The target was an anti-sigma factor antagonist from Micromonosporaceae.

Target sequence: MAHFEARTSTTPGRIVVTLTGECDLAAQPELTGVLSAAVRAAPVVVVDVGGLRFLDSTGLHGLVTAHQEARASGRHLYAVNAAGPVATVLDITGIGNLLRPPADDPRLAG

Starting antibody Fv, numbered sequentially along each chain: VH: QVQLVQSGAEVKKPGASVKVSCETSGYASSIGGISWVRQAPGHGLEWMGWINARFGLINYAQKLQGRVTMTTDTSTSTAYMELRSLRSDDTAVYYCARPDYDGTGFAYWGQGTLVTVSS VL: DIQMTQSPSSVSASVGDRVTITCRASQGISDRLAWFQHKPGKAPKLLIYAGDNLQSGVPSRFSGSGSGTDFTLTISSLQPEDFATYYCQQSYSYPYTFGQGTRLEIK

Backbone model:
């Protein structure tokens, strides 16, 4: 049973990274590698966190770092589908707001 | 129990700076950010900014950009808000606030710090 | 910036009355809306978070509803201690703007 998995899929103009399991210190090498590669490969990266059961400070730093890398190169990284304890930690840290997709960004449509 | 205790009232001249402190006690502050809000006499509440130094996040209200700096000192569990180039319309009660661990609302507030800017 | 518009600006009501205050966002904010009560000389007090969740320790006569752009705070049976100014605040995107406030006076 996998503790953490990051899967990528590519659509025109964006990469979706789907995270499942528990995103903690053990997940850091895979999370960091996948997100950095995605940010370098597409103008928009959408991180689907709906499959995460757990997200700690290490995972939160990984998301912030990838967002900063994207912004430094004129690219975008967003998080979607947060629920339960993951949504709570994203809200109280302010990171959920940092990563919220714009409602009318055409690159996030469908 | 979470408590936010702010520094005492200050009187300043125009052009000066003020630095208000907000010390947190309790355990709910380990990952949560801190917001600063002010209220000038006769006016509503105004959000000034938010800081979460643990994650390197700082966001200021656009009208205050360039004049405000928010910092934290984790060793003392204290947040600071510095407002520079003070004007008479900066006279206000300044509050710090932070979210409850269980929700998105700002559940915990400091007692407020009156800053008076007068010549 | 997301502008938050409250209505009415002030209201006078009697003890026992039902009072409704509305808040409209200039764009969709999902359920990222909080209501605060503010009395002179005191810090603001959180009443409702995430649109309709009652904060711990807040009397059940307070309730919130709405999502998207239109939100409502209701006090079902006004009490003398409810004299205050009420603010909504969005936390959907920075800056976290407040409504202009609604002043509630008890007759």
């Amino acid at each position: 049973m996998a503790h953490f998995e990051a899967r990528t899929s590519t659509t025109p103009g964006r990469i979706v990274v789907t995270l499942t399991g528990e995103c903690d210190l053990a997940a850091q090498p895979e999370l960091t590698g996948v997100l950095s590669a995605a940010v370098r490969a597409a103008p928009v990266v959408v991180v689907d966190v709906g499959g995460l059961r757990f997200l700690d400070s290490t995972g939160l730093h990984g998301l912030v770092t990838a967002h900063q890398e994207a912004r430094a190169s004129g690219r975008h990284l967003y998080a979607v589908n947060a629920a339960g304890p993951v949504a709570t930690v994203l809200d109280i840290t302010g990171i959920g707001n940092l990563l919220r997709p714009p409602a009318d960004d055409p690159r996030l449509a469908g | 129990q979470v408590q936010l205790v702010q520094s005492g009232a200050e009187v300043k001249k125009p052009g000066a700076s003020v630095k208000v402190s907000c010390e947190t006690s309790g355990y709910a502050s380990s990952i949560g950010g801190i917001s600063w809000v002010r209220q000038a006499p006769g006016h509503g509440l105004e959000w000034m900014g938010w800081i979460n130094a643990r994650f390197g996040l700082i966001n200021y209200a656009q009208k205050l950009q360039g004049r405000v700096t928010m910092t934290t000192d984790t060793s003392t569990s204290t947040a600071y808000m510095e407002l520079r180039s003070l004007r008479s319309d900066d006279t206000a009660v300044y509050y710090c606030a932070r979210p409850d661990y269980d929700g998105t609302g700002f559940a915990y507030w400091g007692q407020g710090t009156l800053v008076t800017v007068s010549s | 910036d997301i502008q938050m518009t409250q209505s009415p600006s002030s209201v006078s009501a009697s003890v026992g009355d039902r009072v409704t205050i509305t808040c409209r966002a200039s764009q969709g904010i999902s359920d990222r809306l909080a209501w605060f009560q503010h009395k002179p000389g005191k810090a603001p007090k959180l009443l409702i978070y995430a649109g309709d969740n009652l904060q711990s320790g807040v009397p059940s006569r307070f309730s919130g509803s709405g999502s998207g752009t239109d939100f409502t705070l209701t006090i079902s049976s006004l009490q003398p201690e409810d004299f205050a100014t009420y603010y909504c605040q969005q936390s959907y995107s920075y800056p976290y703007t407040f409504g202009q406030g609604t002043r509630l006076e008890i007759k």

All structures and binding outcomes below came from computation; none was measured.

## Mutant 1

Heavy-chain Ile31Glu and Gly32Gln in CDR-H1 were combined with Thr104Ser in CDR-H3. Ile31 had rested on target Val89, Ile92 and Thr93, Gly32 had grazed Ile92, and Thr104 had lain against Asp91. Predicted affinity was lower. No reliable binding arrangement emerged, perhaps because glutamate put a charge against a largely nonpolar patch. The starting Fv remained the working design.

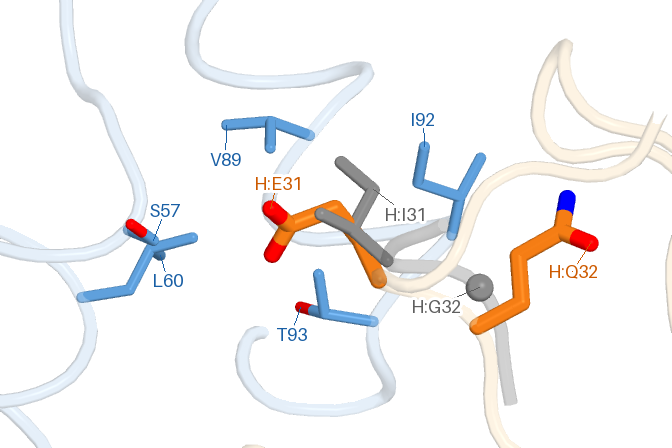
Heavy-chain Ile31Glu and Gly32Gln near target Val89, Ile92 and Thr93, with old side chains gray, new ones orange and target residues blue. Each close-up shows one of several predicted models, with close polar atoms joined by dashes; some don't hold up in repeat predictions, and the text doesn't count them.

## Mutant 2

CDR-H2 received heavy-chain Trp50Tyr, Arg54Leu and Phe55Thr. Trp50 had covered target Gly94, Arg54 had brushed Ser57 and His61, and Phe55 had nestled among Ser57, Leu60, His61, Thr93 and Ile95. The predicted loss was large, and the mutant was dropped. Its placement was uncertain, but small, polar threonine probably could not fill the phenyl ring's space.

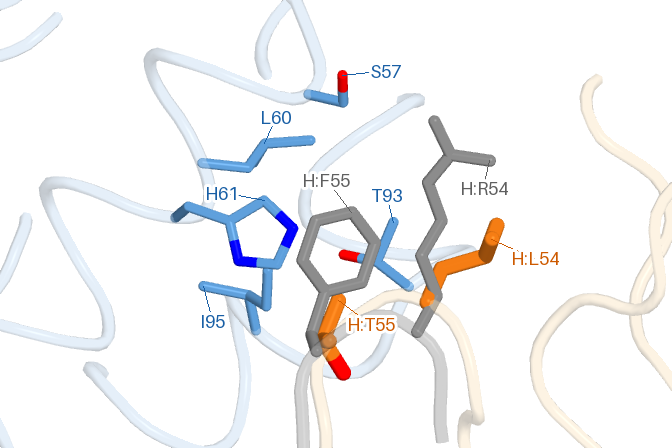
Heavy-chain Phe55Thr and Arg54Leu, overlaid on the earlier pose, near target Ser57, Leu60 and His61.

## Mutant 3

This mutant carried heavy-chain Ile31Ser and Leu57Ile with light-chain Tyr92Asn. Ile31 had contacted target Val89, Ile92 and Thr93, and Leu57 (CDR-H2) had met Ile95 and Leu98. Tyr92 (CDR-L3) had leaned on target Arg100, its backbone hydrogen-bonding to Asn97 and Arg100. The set was predicted to be very damaging and was discarded. No dependable complex was modelled; serine and asparagine may have offered too little packing surface.

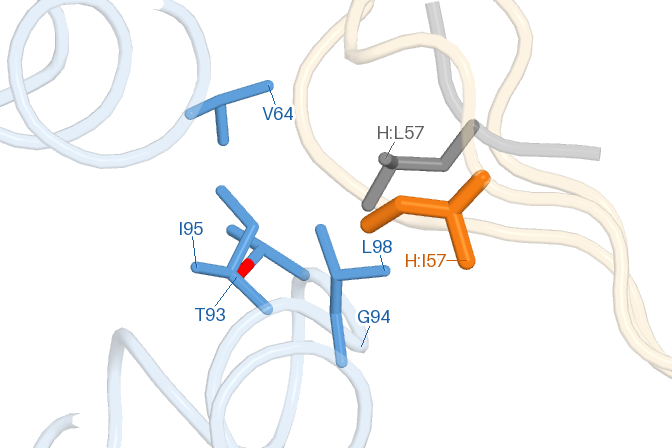
Heavy-chain Leu57Ile near target Val64, Ile95 and Leu98.

## Mutant 4

Heavy-chain Phe55Leu changed the ring lying against target Leu60, His61 and Ile95. Light-chain Arg32Ile, in CDR-L1, replaced the salt-bridge partner of target Asp91. The pair was predicted to bind much more weakly and was not kept. The pose was unresolved, though isoleucine cannot balance a carboxylate and leucine likely covered less surface.

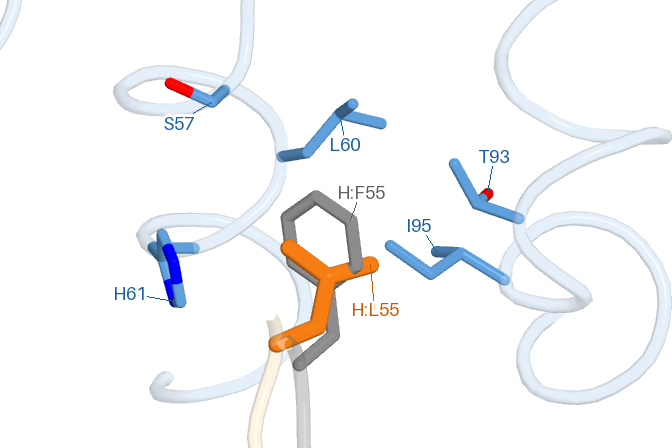
Heavy-chain Phe55Leu, overlaid on the earlier pose, near target Leu60, His61 and Ile95.

## Mutant 5

Heavy-chain Asn52Val (CDR-H2) joined light-chain Tyr92Phe and Tyr94Arg (CDR-L3). Asn52 had hydrogen-bonded to the backbone of target Thr93, while the tyrosines had packed against target Arg100 and Asn97, respectively. The predicted effect was strongly negative, leaving the working design unchanged. No trustworthy pose was found. Valine's side chain cannot hydrogen-bond, which may have contributed.

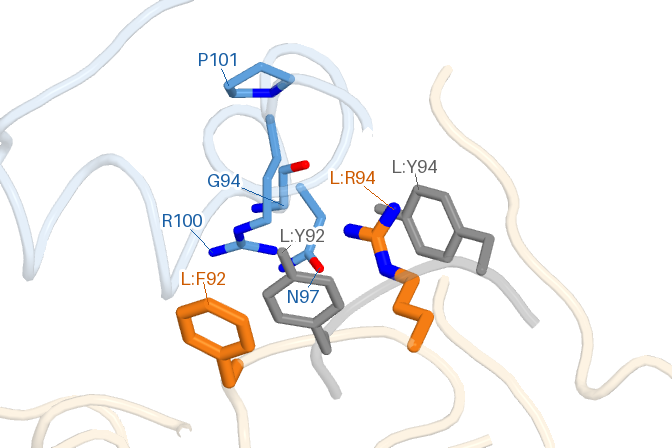
Light-chain Tyr92Phe and Tyr94Arg near target Asn97 and Arg100.

## Mutant 6

Heavy-chain Gly32Ala and Arg54Ala altered marginal contacts: Gly32 had skimmed target Ile92, and Arg54 had skimmed Ser57 and His61. The pair was predicted to be advantageous and entered the working design. Ala32 still only grazed Ile92, and Ala54 grazed His61, so the contacts did not explain the gain. Alanine might have steadied CDR-H1, or removing a long, flexible arginine might have helped.

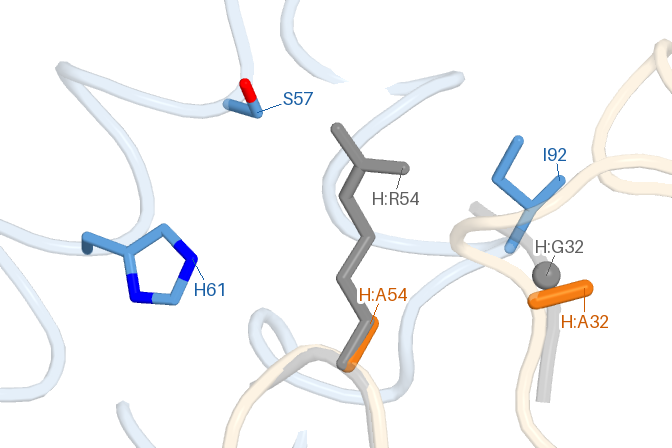
Heavy-chain Arg54Ala and Gly32Ala near target Ser57, His61 and Ile92.

## Mutant 7

Heavy-chain Phe55Leu and Gly103Arg (CDR-H3) were tested with light-chain Tyr92Arg. Phe55 had engaged target Leu60, His61, Thr93 and Ile95, Gly103 had brushed Thr88 and Ile92, and Tyr92 had rested on Arg100. A predicted loss followed, and the mutant was set aside. Leu55 no longer reached target Leu60, heavy-chain Ile31 traded Ile92 for Leu60, and Arg103 stayed peripheral. Light-chain Arg92 sat against target Arg100, probably adding repulsion.

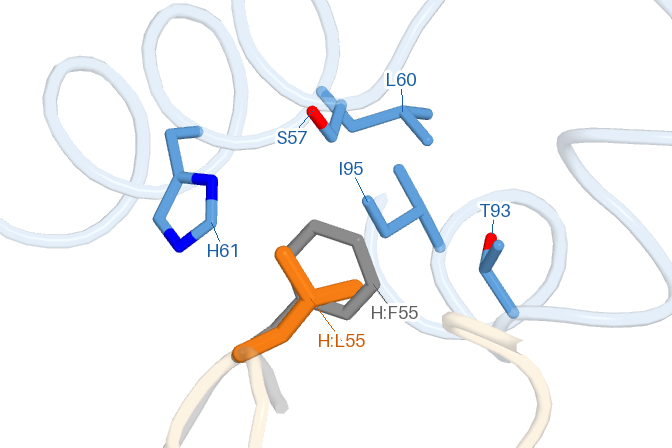
Heavy-chain Phe55Leu near target Leu60, His61 and Ile95.

## Mutant 8

The mutations were heavy-chain Thr104Gly and light-chain Arg32Lys and Tyr94Phe. Thr104 by now lacked a steady contact. Arg32 had paired with target Asp91 but also lain near Arg100, and Tyr94 had packed on Asn97 and hydrogen-bonded to the Gly94 backbone. Predicted affinity was higher, and all three were carried forward.

Lys32 kept the salt bridge without approaching target Arg100, plausibly easing repulsion. Gly104 lightly touched Asp91 and Ile92. Phe94 retained the packing without the hydrogen bond, and light-chain Ser91 lost its backbone bond to target Asn97.

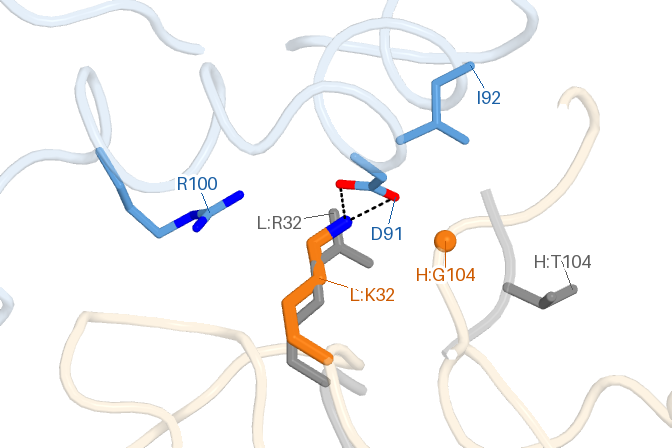
Light-chain Arg32Lys and heavy-chain Thr104Gly near target Asp91, Ile92 and Arg100.

## Mutant 9

Heavy-chain Ile31Gln accompanied light-chain Ser93Gly and Phe94Leu. Ile31 had packed against target Ile92 and Thr93; Ser93 had grazed target Asn97, and Phe94 had rested on it. Predicted affinity fell sharply, and none was retained. The light-chain replacements made similar contacts, but Gln31 only skimmed the target, and heavy-chain Gly33 lost its backbone hydrogen bond with target Ile92. Isoleucine's packing may have helped hold CDR-H1 in place.

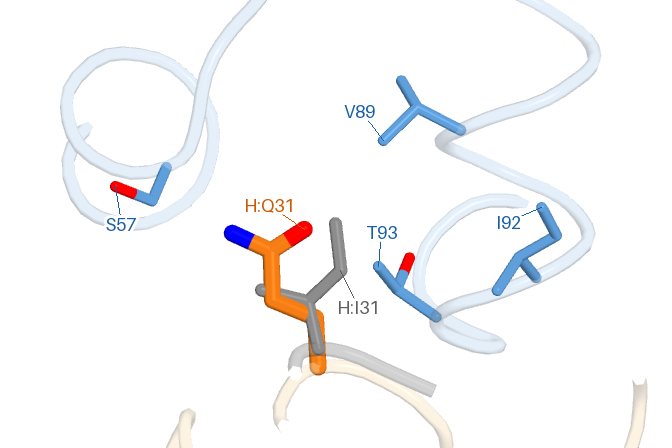
Heavy-chain Ile31Gln near target Val89, Ile92 and Thr93.

## Mutant 10

Heavy-chain Gly33Met and Gly104Lys were combined with light-chain Tyr92Leu. Gly33 had bonded backbone to backbone with target Ile92, Gly104 had brushed Asp91 and Ile92, and Tyr92 had lain on Arg100. The mutant was predicted to bind more weakly and was dropped.

Met33 kept the bond and added packing on target Thr93 and Gly94, while Leu92 still met Arg100 and gained a backbone bond to Asn97. Lys104 formed a salt bridge with Asp91, but light-chain Lys32 lost its own, suggesting that the lysines competed. The added contacts did not account for the loss.

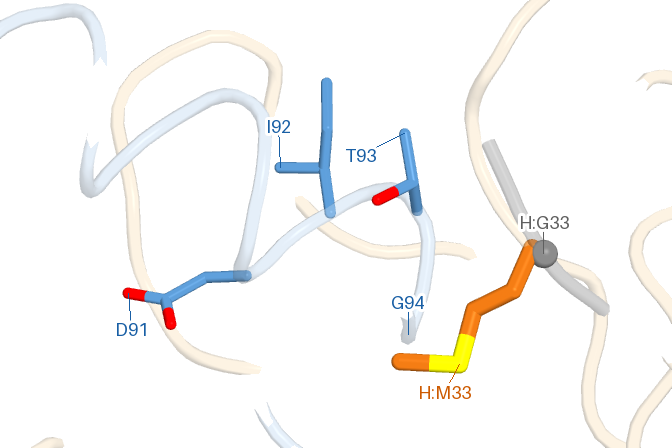
Heavy-chain Gly33Met near target Ile92, Thr93 and Gly94.

## Mutant 11

Heavy-chain Ala32Pro changed a residue at the edge of target Ile92, and light-chain Tyr96Glu replaced a CDR-L3 ring packed against target Asn97. The predicted effect was negative, so the working design stood. Pro32 grazed Ile92 and Thr93, while Glu96 hydrogen-bonded to Asn97 without packing on it. That bond may have been poor compensation for the ring, or proline may have strained CDR-H1.

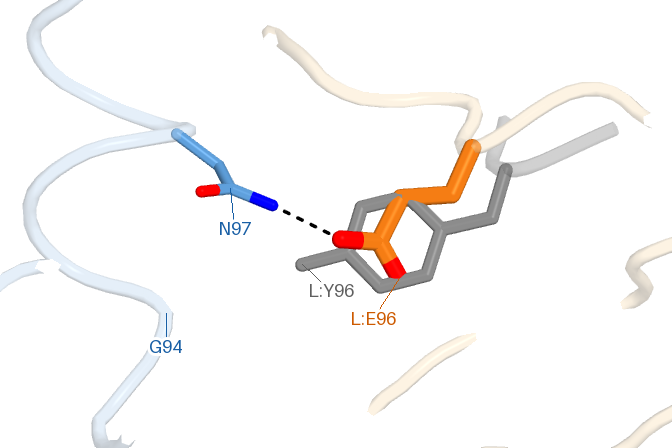
Light-chain Tyr96Glu near target Gly94 and Asn97.

## Mutant 12

Heavy-chain Phe55Val and Pro99Phe came with light-chain Tyr92Leu. Phe55 had contacted target Leu60, His61, Thr93 and Ile95, Pro99 (CDR-H3) had pressed on Ile92, and Tyr92 on Arg100. The combination was predicted to be severely damaging and was abandoned. With no credible pose, the cause was unclear; Val55 may have been too small and Phe99 too bulky.

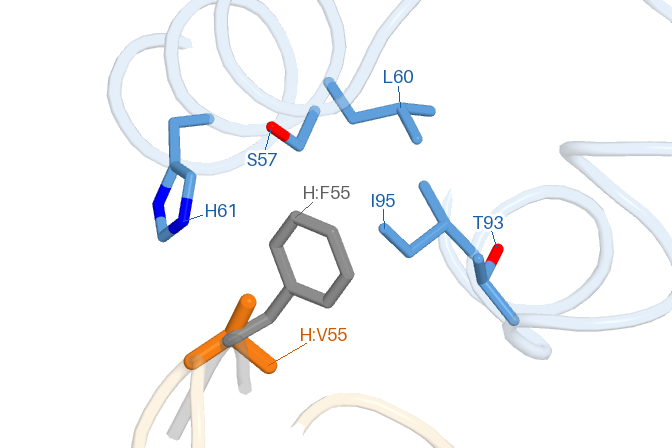
Heavy-chain Phe55Val, overlaid on the earlier pose, near target Leu60, His61 and Ile95.

## Mutant 13

Heavy-chain Ile31Asn, Asp100Leu and Gly103Asn were introduced together. Ile31 had rested on target Ile92 and Thr93, whereas the two CDR-H3 residues had only grazed Ile92, with Gly103 also near Thr88. The predicted loss was large, and the mutant went no further. Leu100 and Asn103 remained peripheral, and Asn31 made only glancing contacts, again suggesting that this position needed nonpolar packing.

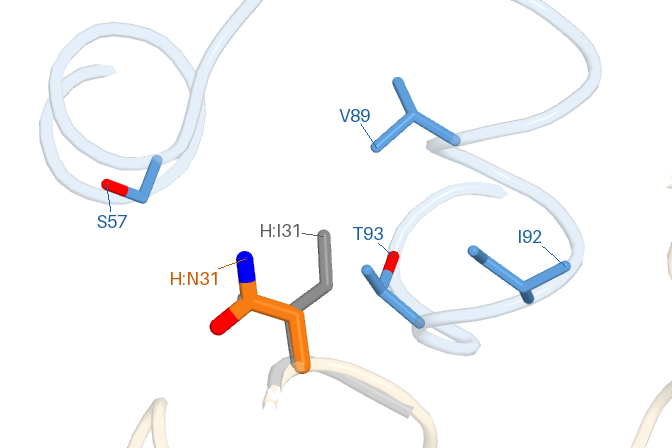
Heavy-chain Ile31Asn near target Val89, Ile92 and Thr93.

## Mutant 14

Heavy-chain Leu57Phe and light-chain Phe94Thr replaced residues that had packed on target Val64 and Leu98, and on target Asn97, respectively. Predicted affinity was far lower, and neither was kept. The Fv could not be placed reliably. Phenylalanine may have crowded leucine's site, while threonine would have offered Asn97 little surface.

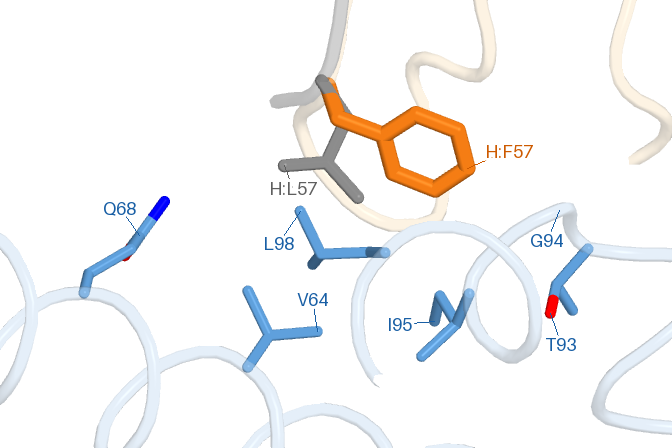
Heavy-chain Leu57Phe, overlaid on the earlier pose, near target Val64 and Leu98.

## Mutant 15

Heavy-chain Tyr101Asn (CDR-H3) was combined with light-chain Ser91Tyr and Tyr96Trp. Tyr101 had brushed target Thr88 and Ile92, Ser91 had brushed Asn97 and Arg100, and Tyr96 had packed on Asn97. This mutant was predicted to bind more tightly and became the working design.

Light-chain Tyr91 packed on target Asp91, and Trp96 both packed on and hydrogen-bonded to target Asn97. The backbones of light-chain Tyr91 and Ser93 also bonded to Asn97, while heavy-chain Asn101 stayed marginal. The larger rings probably improved the CDR-L3 fit, though no mutation was tested alone.

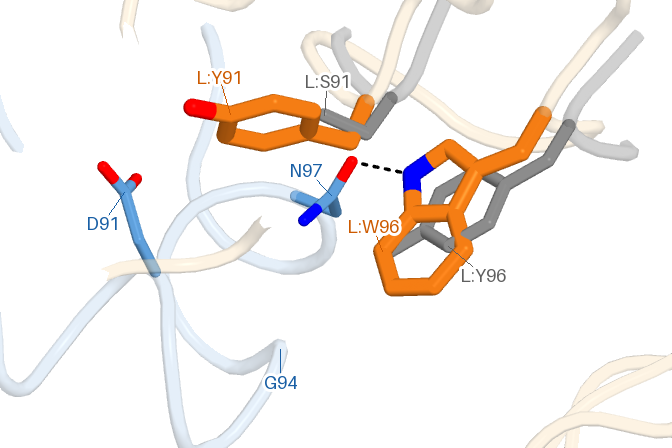
Light-chain Tyr96Trp and Ser91Tyr near target Asp91, Gly94 and Asn97.

## Mutant 16

Heavy-chain Ser29Gly (CDR-H1), Ile31Arg and Phe55Tyr came next. Ser29 had grazed target Ile92, Ile31 had packed on Thr93, and Phe55 had sat among Leu60, His61, Thr93 and Ile95. The predicted effect was strongly negative, and the set was discarded.

The pose shifted: Arg31 lay against the like-charged target Arg100 and reached Pro101 and Ala103, while Tyr55 moved to Tyr78, Pro101 and Pro102. Gly29 made no steady contact, and heavy-chain Gly33 and light-chain Ser93 lost their backbone bonds. The original site may have accommodated the new charge or hydroxyl poorly.

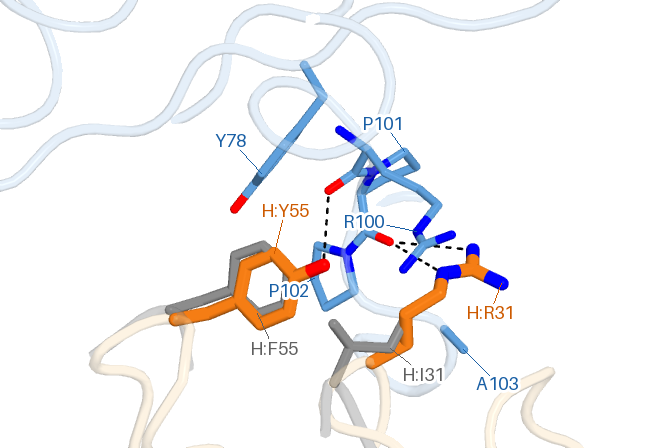
Heavy-chain Phe55Tyr and Ile31Arg near target Tyr78, Arg100 and Pro101, with the old binder overlaid on the new pose.

## Mutant 17

Heavy-chain Phe55Pro and Leu57Asp replaced the residues covering target Leu60, His61, Thr93 and Ile95, and target Val64 and Leu98, respectively. A large loss was predicted, and the working design was retained. No convincing pose remained. Proline probably stripped away packing, while aspartate would have faced nonpolar side chains.

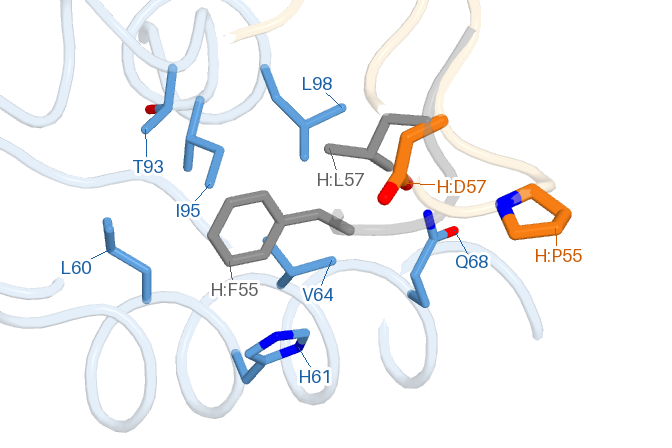
Heavy-chain Phe55Pro and Leu57Asp, overlaid on the earlier pose, near target Leu60, His61, Val64 and Leu98.

## What the predictions favored

Mutant 15 was the best design, predicted to bind far more tightly than the start, with a confidently modelled interface. It carried heavy-chain Gly32Ala, Arg54Ala, Tyr101Asn and Thr104Gly, and light-chain Arg32Lys, Ser91Tyr, Tyr94Phe and Tyr96Trp.

Final sequence: VH: QVQLVQSGAEVKKPGASVKVSCETSGYASSIAGISWVRQAPGHGLEWMGWINAAFGLINYAQKLQGRVTMTTDTSTSTAYMELRSLRSDDTAVYYCARPDNDGGGFAYWGQGTLVTVSS VL: DIQMTQSPSSVSASVGDRVTITCRASQGISDKLAWFQHKPGKAPKLLIYAGDNLQSGVPSRFSGSGSGTDFTLTISSLQPEDFATYYCQQYYSFPWTFGQGTRLEIK

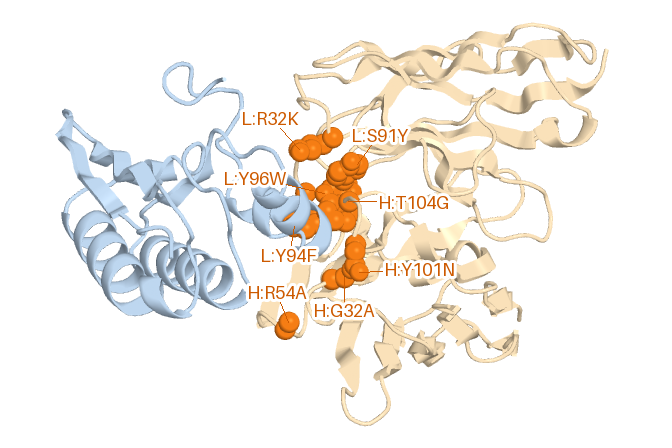
The final complex, target pale blue and binder pale orange, with side chains that differ from the start as orange spheres.

Mutations always came in groups, so individual preferences were inferences. On the heavy chain, the predictions favored nonpolar packing against the target's helices: Phe55 on Leu60, His61 and Ile95, Leu57 on Val64 and Leu98, and Ile31 on Thr93. Every mutant altering one of these three had lower predicted affinity, even with conservative replacements. Heavy-chain Trp50 and Pro99 covered target Gly94 and Ile92, while Gly33 and Asn52 hydrogen-bonded to the target backbone. Small residues suited heavy-chain positions 32, 54 and 104.

On the light chain, the predictions favored Lys32 paired with target Asp91, and an aromatic CDR-L3: Tyr91 on target Asp91, Tyr92 on Arg100, and Phe94 and Trp96 around Asn97, supported by hydrogen bonds. They disfavored polar or charged residues at heavy-chain positions 31, 55 and 57, loss of the CDR-L3 rings, positive charge beside target Arg100, and a second lysine competing for target Asp91.